Substitutions in a minibinder against a bacterial RNA methyltransferase

Target, a bacterial RNA methyltransferase (possibly one domain of it): MAYDEGLSFRVEEILADTSAFIAKKMFGGIGYLFRGNMTCGVIQNALIVRLSQQDYQTALQKPNTRKFEMTGKEMRGWLLVDPDGTSDDNDLKNWINSALQFSATLPPK

Starting binder: DEEELTEDEREARKLFEKRLKKSIRKVLGEDIEEEEADKLVKRIMKRAKKILGKAIFNVVMMMGGNMSDKEMKKFVKSVLNQ

All structures and binding effects described here were computed, not measured.

Round 1 tried E9R/A12T/N58S/F75S. Binder Glu9 and Ala12 had rested on target Met26 and Phe27, Glu9 and Asn58 had hydrogen-bonded to the Phe27 backbone, and Phe75 had touched target Met70. The prediction read as a large loss in affinity. No reliable pose emerged. Disrupting the backbone hydrogen bonds may have contributed, but no substitution could be singled out. The starting sequence remained the working design.

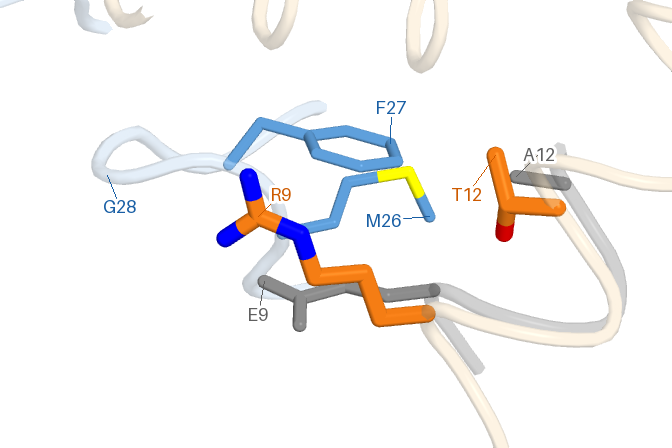
E9R/A12T laid onto the earlier pose, with old side chains gray, new ones orange, and target Met26, Phe27 and Gly28 blue. Each close-up shows one of several predicted models, with close polar atoms joined by dashes; only those that persist from model to model count as bonds in the text.

Round 2 tried E9D/M67F. Binder Glu9 had bonded to the target's Phe27 backbone, while Met67 had grazed target Met75. Predicted binding worsened. The variant could not be placed with confidence. Aspartate keeps the charge but may have been too short for the hydrogen bond.

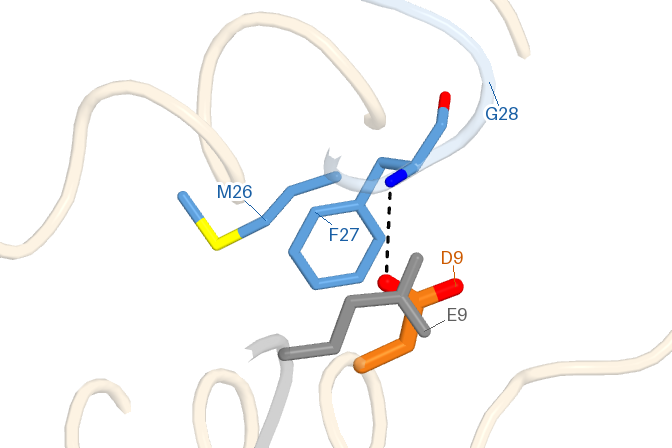
E9D beside target Met26, Phe27 and Gly28.

Round 3 tried E9I/N58D, replacing both binder side chains that bonded to the backbone of target Phe27. According to the prediction, the variant bound far worse than the working design. Its pose was uncertain, though isoleucine's inability to form a side-chain hydrogen bond offered a plausible reason.

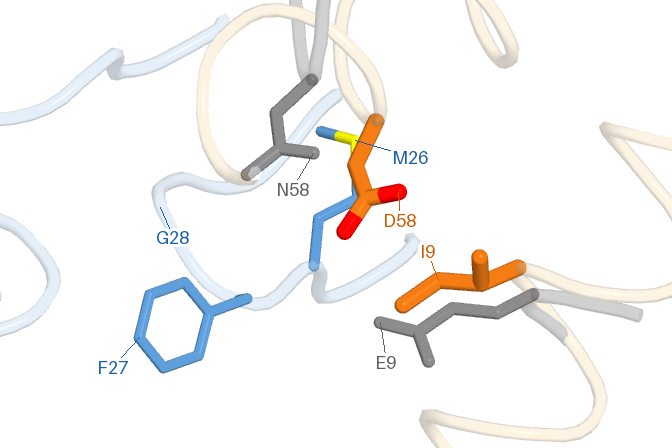
E9I/N58D near target Met26, Phe27 and Gly28.

Round 4 tried K74D/F75L in binder helix 4. Lys74 had brushed target Glu74 and Met75, and Phe75 had lain against target Met70. The variant was predicted to bind more avidly and became the working design. Asp74 formed a salt bridge with target Lys73, while Leu75 kept the Met70 contact. Elsewhere, binder Arg19 no longer sat near the like-charged target Lys109. Better charge pairing probably helped, though leucine's fit may also have mattered.

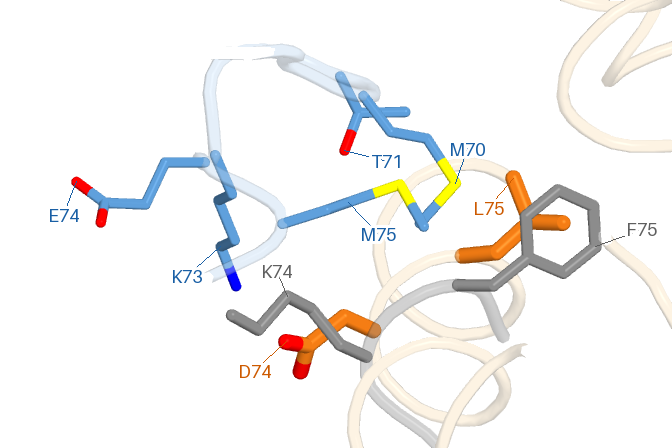
K74D/F75L with target Met70, Lys73, Glu74 and Met75.

Round 5 tried N66D/E71D. Binder loop residue Asn66 had touched target Asn37, Met38 and Trp78 and hydrogen-bonded to Arg50 and the Met38 backbone. Binder Glu71 had touched target Met75. The pair appeared to improve modelled binding greatly and was carried forward. Asp66 kept the packing and backbone bonds and made salt bridges with target Arg50 and Lys109, while Asp71 stayed on Met75. Adding a negative charge between basic residues, with little change in shape, was the likeliest explanation, although N66D was not tested alone.

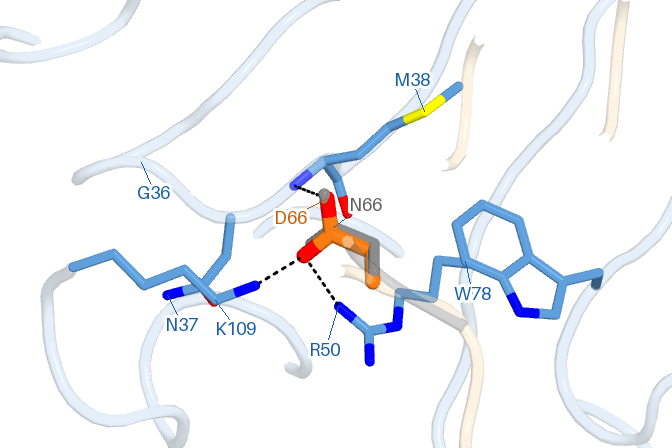
N66D among target Asn37, Met38, Arg50, Trp78 and Lys109.

Round 6 tried A55K/M61L in binder helix 3. Ala55 had made no lasting contact, and Met61 had touched target Phe27. Computed affinity came out even, so the working design stood. Lys55 reached and hydrogen-bonded to target Gln44, and Leu61 stayed on Phe27. The new bond may have gained little over bonding to water.

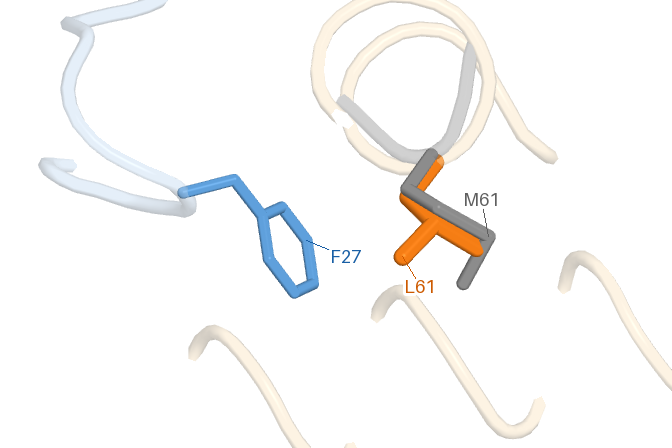
M61L beside target Phe27.

Round 7 tried I56V/D71E. Binder Ile56 had leaned on target Phe68, and Asp71 on target Met75. The prediction pointed to a loss in affinity. Val56 still met Phe68, but Glu71 only skimmed target Met70, Met75 and Arg76. The shorter acid may have fitted better, or the smaller valine may have buried less surface.

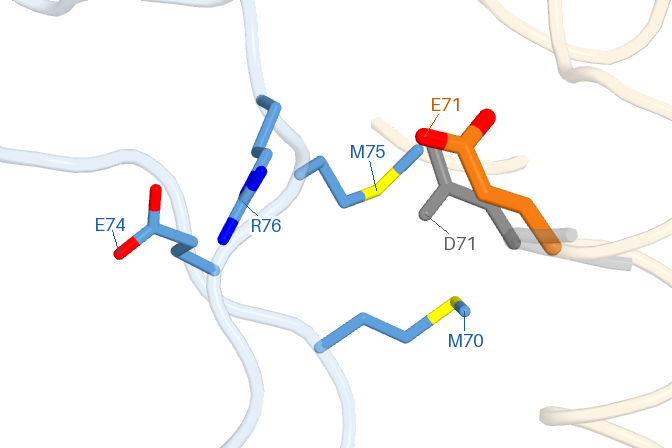
D71E near target Met70, Met75 and Arg76.

Round 8 tried A12Y/M62Y. Binder Ala12 had touched target Phe27, and Met62 had nestled against target Met26, Gly29, Ile30, Met38 and Ile43. Predicted binding worsened sharply. No dependable pose was found, perhaps because one or both sites lacked room for a rigid tyrosine ring.

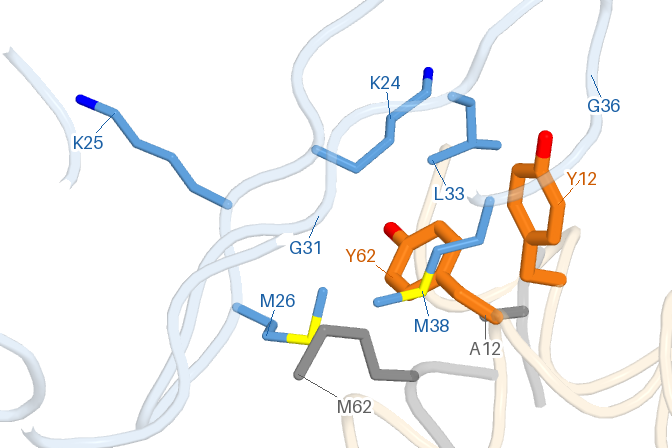
A12Y/M62Y with target Lys24, Met26, Gly31 and Met38.

Round 9 tried L15V/V60L. Binder Leu15 had no regular target partner, while Val60 had touched target Phe68 and Met70. By the prediction, the variant bound about as well as the working design, and it was not kept. Val15 stayed off the interface. Leu60 also reached target Met75, but binder Met67 left target Met70, possibly an even trade.

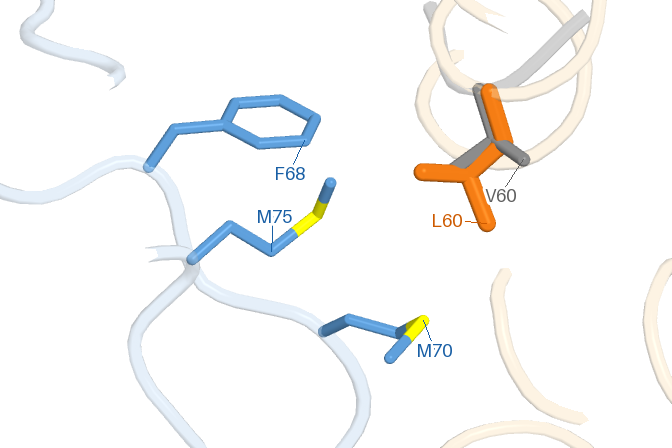
V60L with target Phe68, Met70 and Met75.

Round 10 tried E9V/A55D/D66G/D71E. Binder Glu9 had engaged target Met26 and Phe27, Asp66 had paired with target Arg50 and Lys109, Asp71 had touched target Met75, and Ala55 had been free. The variant was expected to bind far less avidly. It took a different pose, with Val9 and Gly66 disengaged, Glu71 grazing target Phe27, and Asp55 now bridging Arg50 and Lys109. This suggested that the basic site attracted a carboxylate even when the original interface was lost.

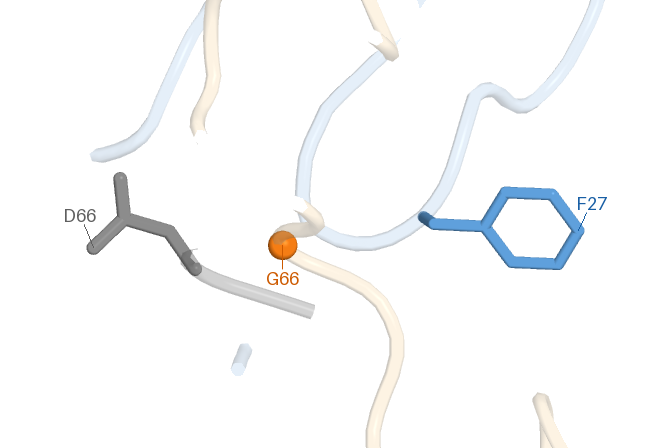
D66G, with the old binder laid onto the new pose and target Phe27 drawn.

Round 11 tried L5M/V59F. Binder Leu5 had just reached target Phe27, and Val59 had sat against target Ile43 and Phe68. Computed affinity came out behind the working design's. Met5 made no stable contact. Phe59 met target Gly31, Met38, Ile43 and Ile48, while binder Glu9 and Asn58 lost their packing against Phe27. The larger ring seemed to fit at its neighbours' expense.

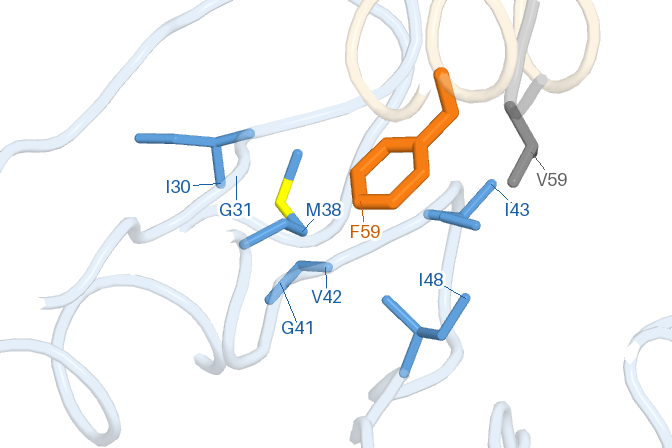
V59F among target Gly31, Met38, Ile43 and Ile48.

Round 12 tried A55I/L75F. Binder Ala55 had lacked a steady partner, and Leu75 had touched target Met70. The model indicated a large loss in affinity. Ile55 met target Gln44, Phe75 kept Met70, and binder Asp66 lost its contact with target Asn37. These modest changes did not explain the size of the drop.

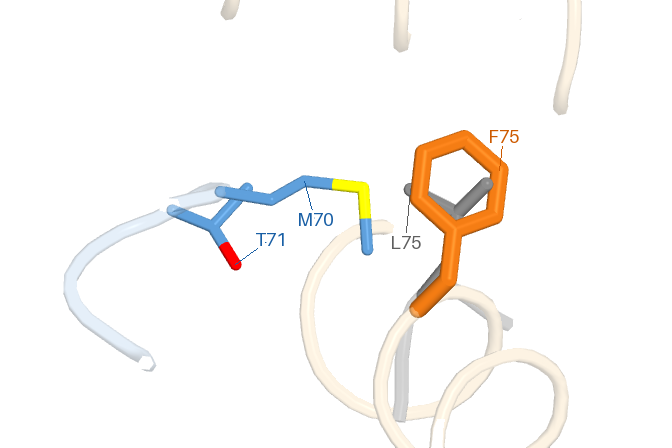
L75F beside target Met70 and Thr71.

Round 13 tried L52F/N58F. Binder Leu52, in helix 2, had touched target Met70, and Asn58 had touched target Phe27. Modelled binding fell steeply. Phe52 added target Thr71, and Phe58 spread onto the target patch used by binder Met62. The pose shifted, and binder Gly65 lost its hydrogen bond to target Lys109. The added bulk probably displaced the binder.

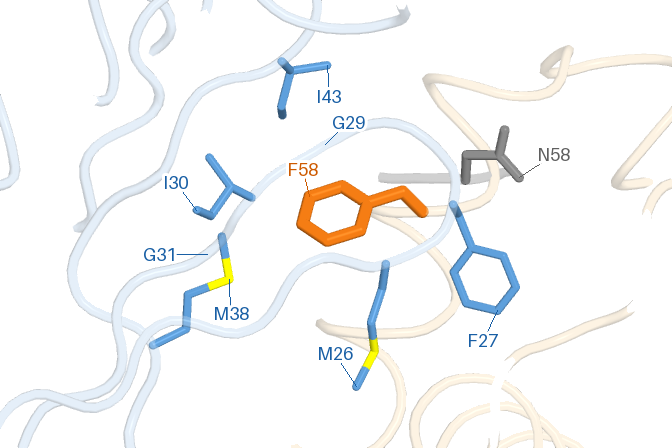
N58F with target Met26, Phe27, Ile30, Met38 and Ile43.

Round 14 tried N58D/G65L. Binder Asn58 had rested on target Phe27, and the Gly65 backbone had bonded to target Lys109. The prediction had the variant binding worse than the working design. Both contacts survived, but binder Asp8 left target Lys24 and Met26, and Val60 left target Phe68. A charge beside Phe27, or strain from replacing the loop glycine, may have been responsible.

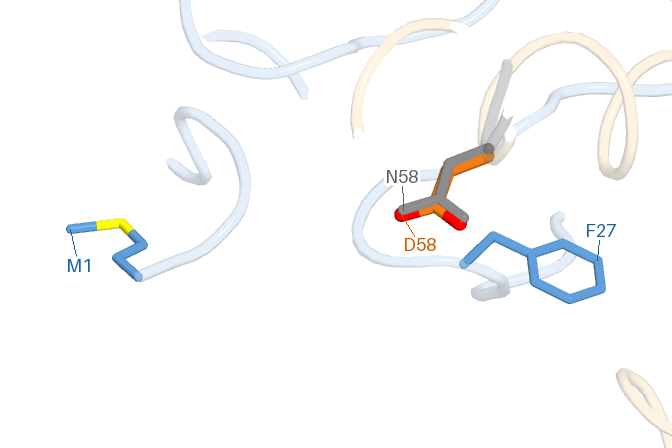
N58D near target Met1 and Phe27.

Round 15 tried E9L/L52T/M63Y/D71V. Binder Glu9 had engaged target Met26 and Phe27, Leu52 target Met70, and Asp71 target Met75. Binder Met63 had lain among target Phe68, Met75 and Trp78. The variant was predicted to bind much less avidly. It had no trustworthy pose. Losing the Glu9 hydrogen bond and bringing hydroxyls into nonpolar contacts were both possible causes.

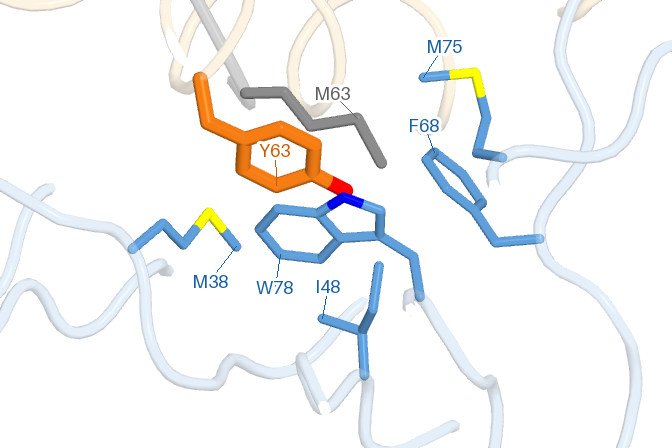
M63Y among target Phe68, Met75 and Trp78.

Round 16 tried A12V/D66T. Binder Ala12 had touched target Phe27, and Asp66 had bridged target Arg50 and Lys109. Computed affinity came out far behind. Val12 touched target Met26 and Phe27, while Thr66 lost the salt bridges, the bond to the target's Met38 backbone and the Trp78 contact. The missing carboxylate was the likelier cause, though crowding by valine remained possible.

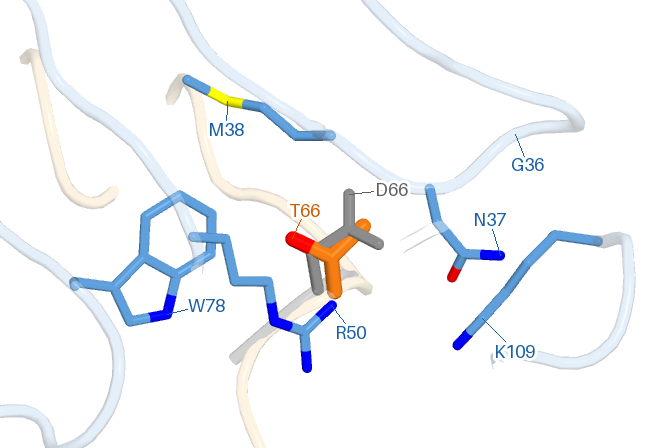
D66T with target Met38, Arg50, Trp78 and Lys109.

Round 17 tried L15V/A55K/V60L/M61L. Binder Leu15 and Ala55 had made no lasting contacts, Val60 had touched target Phe68 and Met70, and Met61 target Phe27. The prediction read as a gain in affinity, and the variant became the working design. Lys55 met target Gln44, Leu60 added target Met75, Leu61 kept Phe27, and Val15 stayed clear. The same substitutions had seemed neutral as pairs in rounds 6 and 9. Small benefits may have accumulated, but the contacts did not show why.

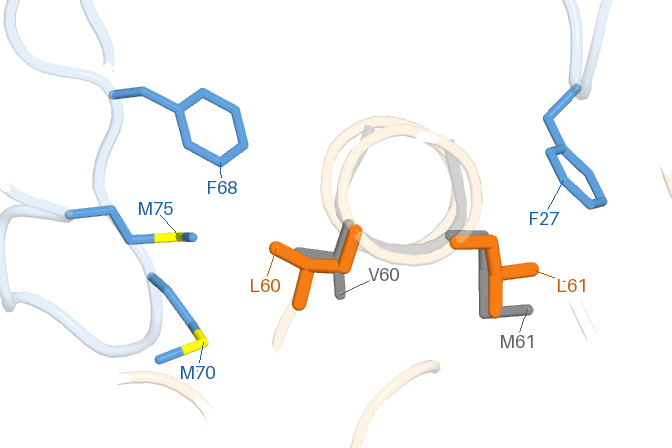
V60L/M61L with target Phe27, Phe68, Met70 and Met75.

Round 18 tried K55Y/V59A. Binder Lys55 had touched target Gln44, and Val59 target Ile43 and Phe68. The pair appeared to impair predicted binding and was dropped. Tyr55 met target Met1 and Gln44, while Ala59 kept only Phe68. Alanine probably underfilled the space beside Ile43.

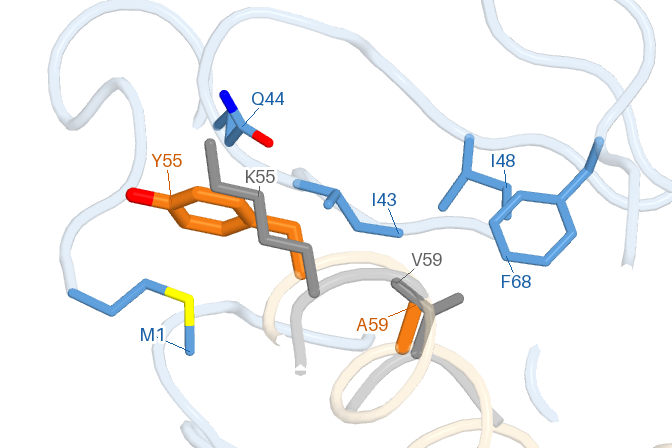
K55Y/V59A with target Met1, Ile43, Gln44 and Phe68.

The best design came from round 17 and carried L15V/A55K/V60L/M61L/N66D/E71D/K74D/F75L. It had a confidently modelled interface and was predicted to bind far better than the start.

Final binder: DEEELTEDEREARKVFEKRLKKSIRKVLGEDIEEEEADKLVKRIMKRAKKILGKKIFNVLLMMGGDMSDKDMKDLVKSVLNQ

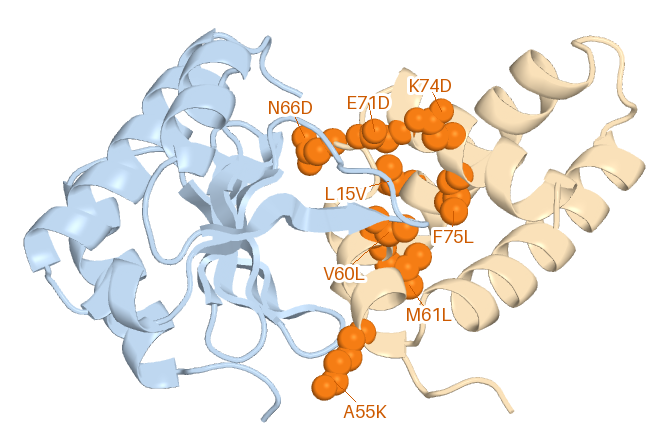
The whole final complex, with the target pale blue, the binder pale orange and side chains that differ from the start as orange spheres.

Overall, the predictions favored a nonpolar binder face with well-placed acids around it. Val59, Leu60, Met62 and Met63 on helix 3 covered the target surface formed by Met26, Met38, Ile43, Phe68, Met70, Met75 and Trp78, supported by binder Leu52 and Leu75 at Met70. Around target Phe27, the preferred binder residues were a small Ala12, a neutral Asn58, an aliphatic Leu61, and Glu9 reaching the backbone. The predictions also favored binder Asp66, preceded by Gly65, against target Arg50 and Lys109, along with Asp74 at target Lys73, the short Asp71 at target Met75 and Lys55 at target Gln44.

They argued against replacing binder Glu9 or Asp66, putting aromatic rings at positions 58, 59, 62, 63 or 75, and shrinking Val59, though each of these changes was tried only alongside others. Side chains that matched the available space and local charge generally fared better in the models than bulkier ones that simply touched more of the target.